# Shaping a minibinder for radial spoke head 1

Radial spoke head 1 is a component of the radial spokes in motile cilia and flagella. Our target comes from Thoracicalcarea, and the sequence may cover just one domain of the protein.

The binding site is a broad surface of β-strands, rich in aromatic side chains and bordered by loops carrying several acidic residues. A 64-residue minibinder meets it by pairing strands with the target and laying a long helix across the aromatic surface.

Target sequence: MIEQRPGEKTGEAEFHFPNGDSYSGGYKIWPEEKIKSYGIMRHGEGTYTTQDGGRYSGDWMEDCLEGQVTIQYPDGSSFEGTLQDGHYSGPGRYRFPDGSYFEGSFVGSQVTGQGIWVDAEGQQWRGEFAPDKALSLRFKHNL

Starting binder: MKKFKNKIEEVWVKYPDGKIKGPTPVIRPYYEDGLTKEEQIKKQGEILGKALYDILLKNNLIKK

In silico complex, binder last:
Amino acid sequence: MIEQRPGEKTGEAEFHFPNGDSYSGGYKIWPEEKIKSYGIMRHGEGTYTTQDGGRYSGDWMEDCLEGQVTIQYPDGSSFEGTLQDGHYSGPGRYRFPDGSYFEGSFVGSQVTGQGIWVDAEGQQWRGEFAPDKALSLRFKHNL
Amino acid sequence: MKKFKNKIEEVWVKYPDGKIKGPTPVIRPYYEDGLTKEEQIKKQGEILGKALYDILLKNNLIKK
Repeated sequence: MIEQRPGEKTGEAEFHFPNGDSYSGGYKIWPEEKIKSYGIMRHGEGTYTTQDGGRYSGDWMEDCLEGQVTIQYPDGSSFEGTLQDGHYSGPGRYRFPDGSYFEGSFVGSQVTGQGIWVDAEGQQWRGEFAPDKALSLRFKHNL
Repeated sequence: MKKFKNKIEEVWVKYPDGKIKGPTPVIRPYYEDGLTKEEQIKKQGEILGKALYDILLKNNLIKK
């Protein structure tokens, strides 16, 4: 009986890894005909949770987190934005544990271009950001 | 981004109907540094956070 191609079977489940990490979300069955082995991949919307408190949420493409993501790091910092080829890319926001954040653009996981810094008290600075410096910073009054 | 091979790990899978199946092979990519995607993203976040922190300190935008 030929029902479906193996790589087209999907579902939702929880994966429990030996190290205590877990995943909850979509999966697909990996095609077996070329390799003569059979496995599953994270695929679709889901969240990976690490033992040390990290959370990686977004759309999984064949076990890779790509596109729009929300990441909580174990140290309390976070990122919201886009991943491309495993790197932060495009518009995004990086937040420190104290609630302050940078919002701007990323290329190859480095900041670039116009951006803003908002401190924990809500005060804003705008400027041009590069991987190791900021230029032309101007304080922005909220009034 | 340099992707080497998929890594195969064994997990226990809990399905919505309550059935548990394992060990089940899960297929995960890894890169030249031997890290999973999540580990690579974590390291990149640490590097990014430090770089931003240093920039902000140099510009007197953060307080201790």

All structures and binding effects here are computed rather than measured, so they may be mistaken. Each round makes substitutions in the best binder so far, called the reference, and compares the result with it.

## The two ends of the helix

True or false: K37->I with Q40->R weakens binding. False: predicted binding is stronger, and this variant becomes the reference.

Near the start of the binder's helix, K37 rests against target C64, whereas isoleucine lightly touches a patch including target W60, L65 and L83. Binder Q40 has no steady partner, but arginine hydrogen bonds to target H87 and the backbone of D85. A better hydrophobic match, arginine's longer reach or both could explain the gain.

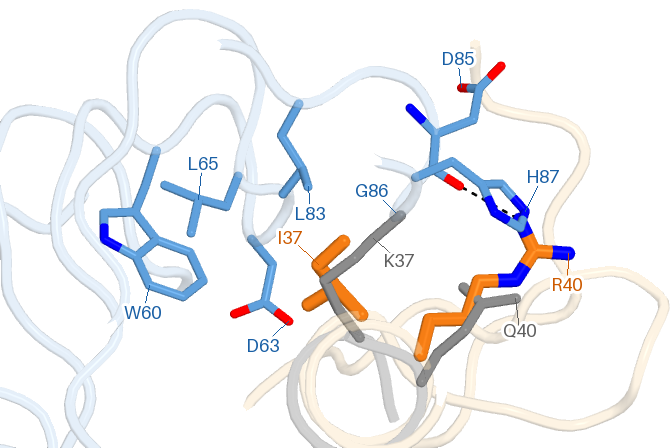
K37->I and Q40->R near target W60, L65, L83, D85 and H87, with old side chains in gray, new ones in orange and target residues in blue. Only one of the repeated predictions is pictured each time, with dashes for its possible hydrogen bonds; some don't hold up in repeat predictions, and the text doesn't count them.

Would you keep the variant with I55->V and L56->W, or drop it? Drop it, as predicted binding suffers.

At the helix's far end, binder I55 lies against target D132, K133 and A134, and valine retains only K133. Tryptophan at 56 keeps leucine's contacts with target F96 and W117 and adds D119. The cost may come from shortening one side chain or from accommodating the other's bulk.

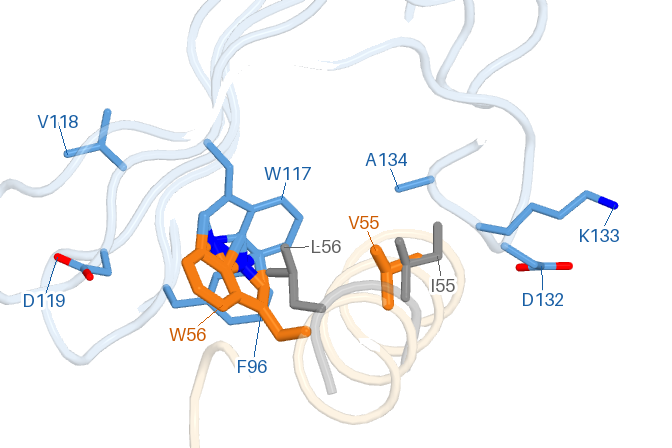
I55->V and L56->W beside target F96, W117, D119 and D132 to A134.

## The paired strands

Does K14->M with Y31->L improve binding, or is it a liability? Neither: the pair is predicted to be neutral.

Position 14, in the binder's first strand, keeps its backbone hydrogen bond to target E14, as methionine offers the same backbone groups as lysine. In a binder loop, Y31 leans on target D85, while leucine only grazes target C64. Neither original side chain appears essential.

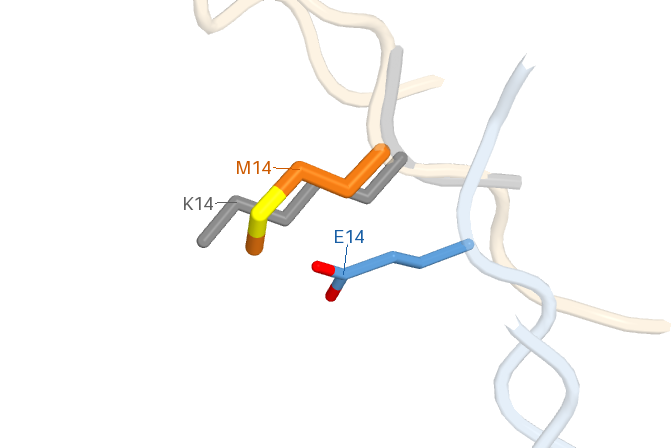
K14->M next to target E14.

Would one expect M1->Q with R28->L to bind less well than the reference? No, comparable binding is expected.

Neither residue at the binder's N-terminus holds a steady contact. In its third strand, R28 touches target F17 and hydrogen bonds to Y48, but also sits near the target's positive R42. Leucine gives up both the bond and the repulsion, changes that may offset each other.

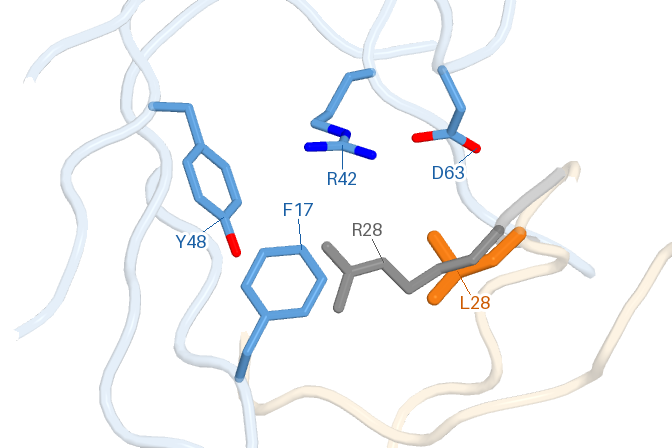
R28->L among target F17, R42, Y48 and D63.

## The aromatic surface and its neighbouring strand

Can L48->Q with N59->I be regarded as beneficial? No, the computed effect is inconsequential.

Midway along the helix, glutamine occupies leucine's place against target Y88, Y94 and F106, perhaps because its methylene groups supply enough nonpolar surface. Binder position 59 touches target L137 as either asparagine or isoleucine.

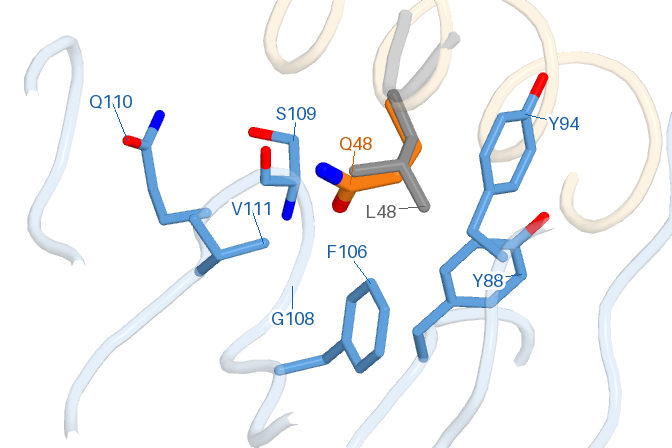
L48->Q against target Y88, Y94 and F106.

True or false: E38->R with I41->T makes a weaker binder. True, and the predicted loss is large.

On the helix, binder E38 forms a salt bridge with target R42 and lies against Y48 and Y56. Arginine stays by those rings but pairs with target D21 instead. Binder I41 nestles among target Y56, I71, Y73 and L83, which the smaller, more polar threonine only skims. An underfilled pocket is a plausible cause, though the charge reversal may contribute.

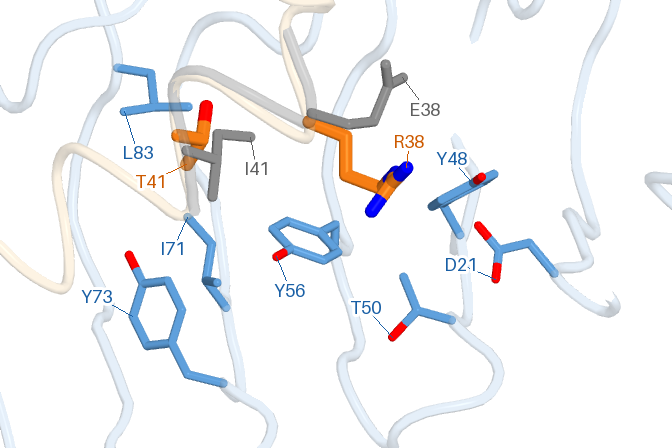
I41->T and E38->R with target D21, Y48, Y56, I71, Y73 and L83.

Would you keep or drop T24->S with I27->L? Either would do, since modelled binding doesn't shift, and the reference stays.

Both are conservative substitutions in the binder's third strand. Serine lacks threonine's methyl group and loosens the contact with target I40, while leucine meets target W30 as isoleucine does.

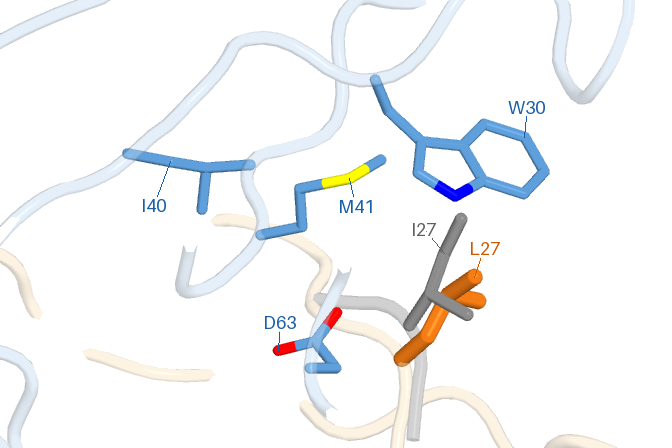
I27->L near target W30, I40 and M41.

Does Y31->L with E38->L improve binding, or is it a liability? Neither: it is neutral in the prediction.

Binder position 31 loses touch with target D85. Leucine at 38 cannot form the salt bridge to target R42, but it stays against Y48 and Y56 and reaches W60. The bridge therefore looks dispensable, at least when a hydrophobic side chain can settle against these rings.

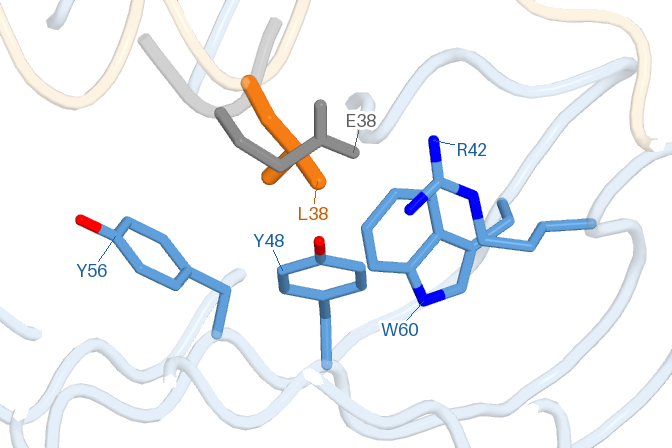
E38->L among target R42, Y48, Y56 and W60.

Would one anticipate weaker binding from E38->K with I41->V than from the reference? Yes, far weaker binding is predicted.

Lysine at 38 switches the salt bridge from target R42 to D21, as arginine does. Valine at 41 holds on to target Y56 and I71 but loses Y73 and L83. Valine is nonpolar, so polarity at 41 cannot explain both large losses. The two rounds share a positive residue at 38 and a smaller one at 41, and neither separates those effects.

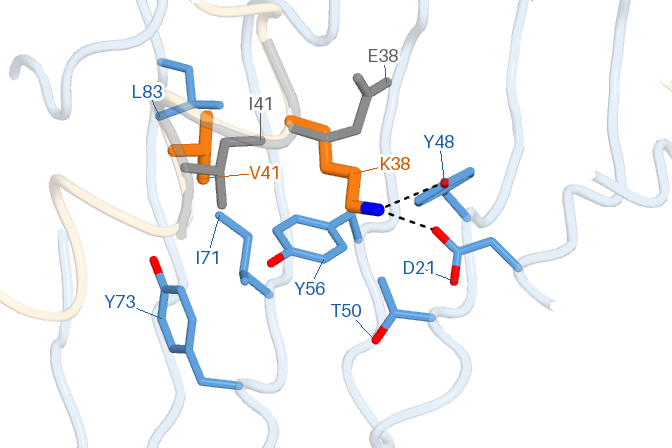
I41->V and E38->K with target D21, Y48, Y56, I71, Y73 and L83.

Can G45->S with A51->E be considered good for engaging the target? No, it is predicted to be detrimental.

In the helix, the backbone of binder G45 hydrogen bonds to target Y88. Serine puts a side chain against target Y73 and Y88, and binder I41 loses its contacts with Y73, which suggests crowding. Alanine at 51 only brushes target P131, while glutamate also approaches the acidic D132, another possible cost.

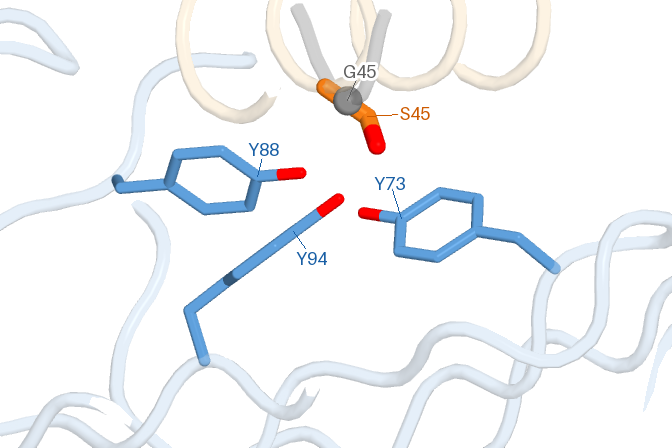
G45->S beside target Y73, Y88 and Y94.

True or false: R28->I with I55->E weakens binding. True, according to the prediction.

Isoleucine at 28 loses the hydrogen bond to target Y48 and makes only glancing contacts, much like the leucine tolerated there earlier. That casts suspicion on position 55, without proving the case. Glutamate keeps target K133 and A134 but loses D132, whose negative charge may repel it.

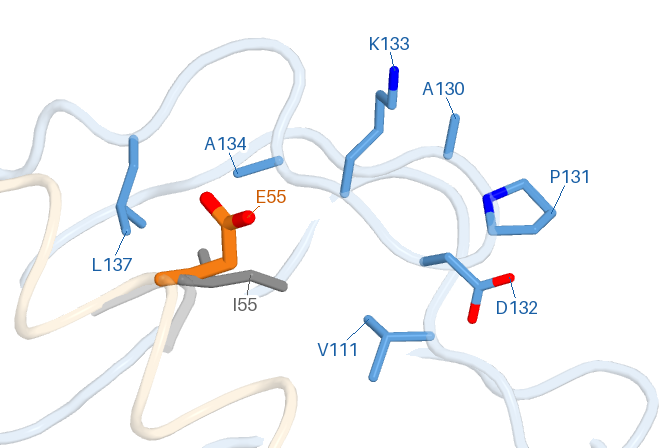
I55->E near target D132, K133 and A134.

## The strands and the target's loops

Is V26->S with G45->S one to keep or to drop? Drop it, because computed binding weakens.

In the third strand, binder V26 sits against the hydrophobic target residues F15 and I40, whereas serine makes only faint contact with F17 and I40. Serine at 45 hydrogen bonds to target Y88 but again meets Y73, and binder I41 again loses its backbone bond to Y73. Both variants with S45 fare worse, though each carries another plausible cause.

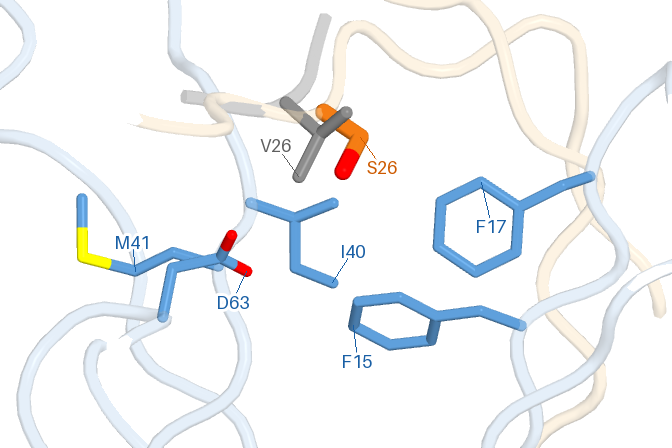
V26->S beside target F15, F17 and I40.

Does I8->K with P29->R improve binding, or is it a liability? It improves predicted binding, and both substitutions join the reference.

Binder position 8 trades a contact with target W30 for a hydrogen bond to the backbone of S37. Binder P29 rests against target D63 and C64. Arginine there lies along target M41, forms a salt bridge with E62 and hydrogen bonds through its backbone to D63. Neighbouring binder R28 also gains a salt bridge to target D63. Positive charge seems to suit this acidic loop, but the credit could belong to either substitution.

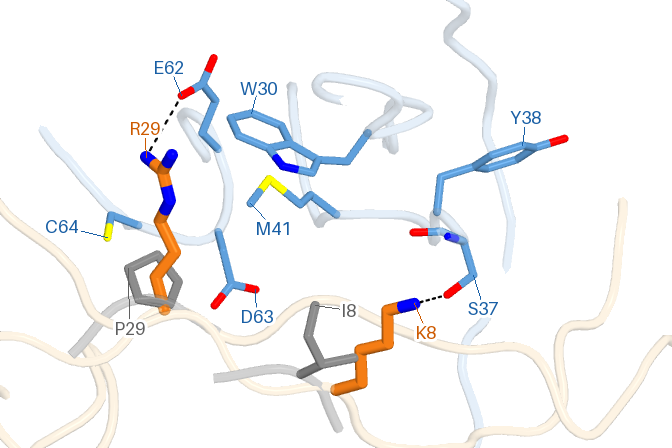
P29->R and I8->K with target W30, S37, M41, E62 and D63.

Would one expect V26->L with Q44->F to bind less well than this new reference? No, similar binding is predicted.

Leucine at 26 keeps target F15 and I40 and adds F17. On the helix, phenylalanine gives up glutamine's hydrogen bond to target S109 but lies against G86, H87 and S109. The added surface may make up for the lost bond.

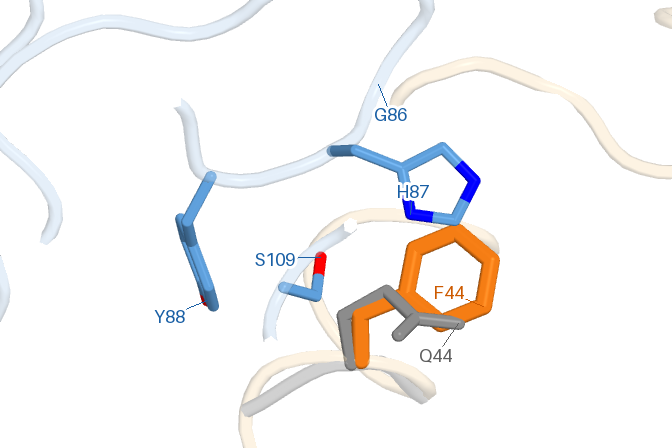
Q44->F against target G86, H87, Y88 and S109.

Can Y15->F with V26->L be regarded as beneficial? No, it makes little difference to modelled binding.

The ring at binder position 15 meets target A13 and Y27 with or without its hydroxyl. Leucine at 26 extends valine's contacts to target F17 and M41. In both L26 variants, binder R28 loses its salt bridge to target D63, which might offset the extra contact.

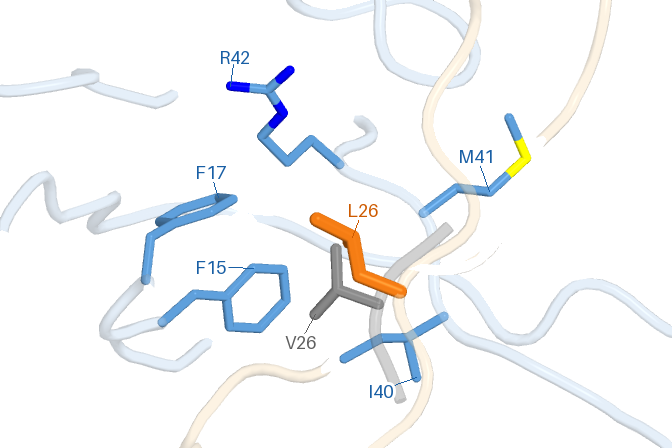
V26->L among target F15, F17, I40 and M41.

## The helix's far half and the binder's N-terminal stretch

True or false: K8->S with L56->M makes a weaker binder. False: predicted binding hardly moves.

Serine at 8 loses the hydrogen bond to target S37, hinting that R29 matters more than K8 in the earlier gain. The flexible methionine at 56 stays against target W117 and exchanges F96 for F129, so its partners remain aromatic.

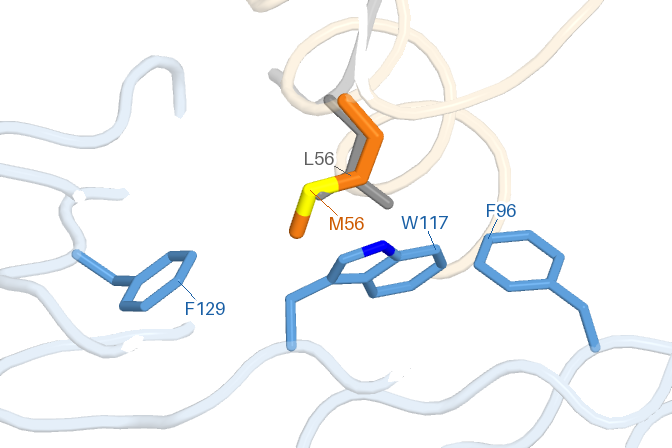
L56->M near target F96, W117 and F129.

Would you keep K14->R with G49->A, or drop it? Either way, computed binding is about the same, so the reference stands.

Arginine preserves lysine's charge and its backbone pairing with target E14. Binder G49 only skims target Y94 and F96. Alanine sits more firmly against Y94, while binder Y53 loses touch with F96. There seems to be room for a methyl group here, but no reward for it.

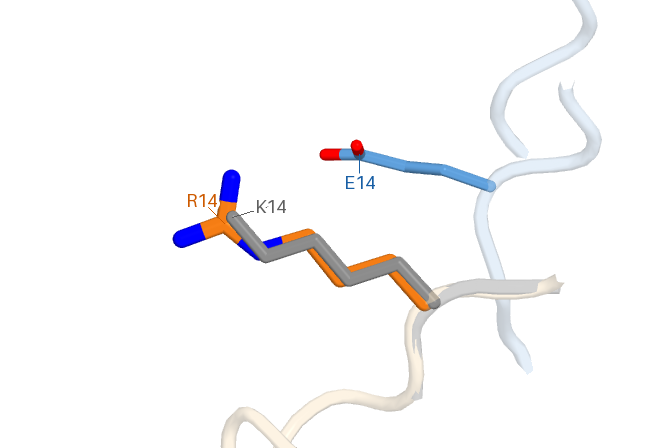
K14->R next to target E14.

Does K2->E with L56->I help binding or hinder it? Neither: the predicted effect is neutral.

Reversing the charge at binder position 2 removes a salt bridge to target D85, which may be worth little in a terminal loop. Isoleucine at 56 loses target F96 but, like methionine, keeps a medium-sized hydrophobic side chain against W117.

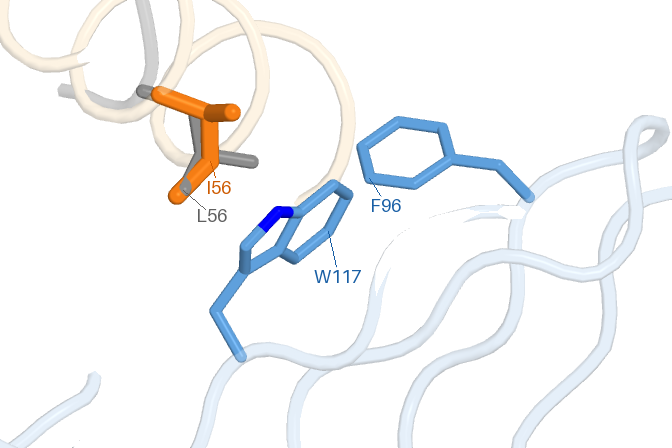
L56->I beside target F96 and W117.

## The whole interface

The best design carries I8->K, P29->R, K37->I and Q40->R. It is predicted to bind far better than the starting binder, and its interface is modelled with confidence.

Final binder: MKKFKNKKEEVWVKYPDGKIKGPTPVIRRYYEDGLTIEERIKKQGEILGKALYDILLKNNLIKK

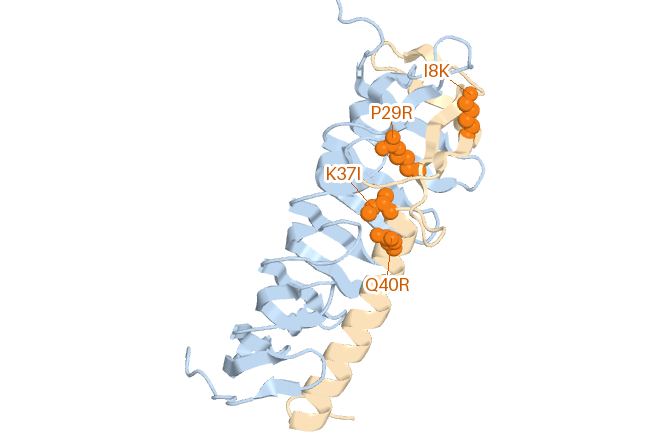
The final complex, with the target in pale blue, the binder in pale orange and side chains that differ from the start as orange spheres.

The predictions favor a binder that combines strand pairing with a close-fitting helix. Binder positions 12, 14, 25 and 27 bond backbone to backbone with the target, and the side chains at 14, 15 and 27 allow some variety. Position 26 appears to prefer a hydrophobic residue such as valine or leucine.

Along the helix, they favor isoleucine at 41 and 55, glycine at 45, glutamate or leucine at 38, and a medium-sized hydrophobic residue at 56. Binder L48 and L52 also cover the aromatic surface, though 48 tolerates glutamine and 52 is untested. The gains come near the target's loops, from binder I37 with R40, and from R29 with K8.

Above all, the predictions argue against combining a positive charge at binder position 38 with a smaller residue at 41. Serine at 26 or 45, glutamate at 51, valine or glutamate at 55 and tryptophan at 56 also deserve caution, although each is seen only alongside another substitution.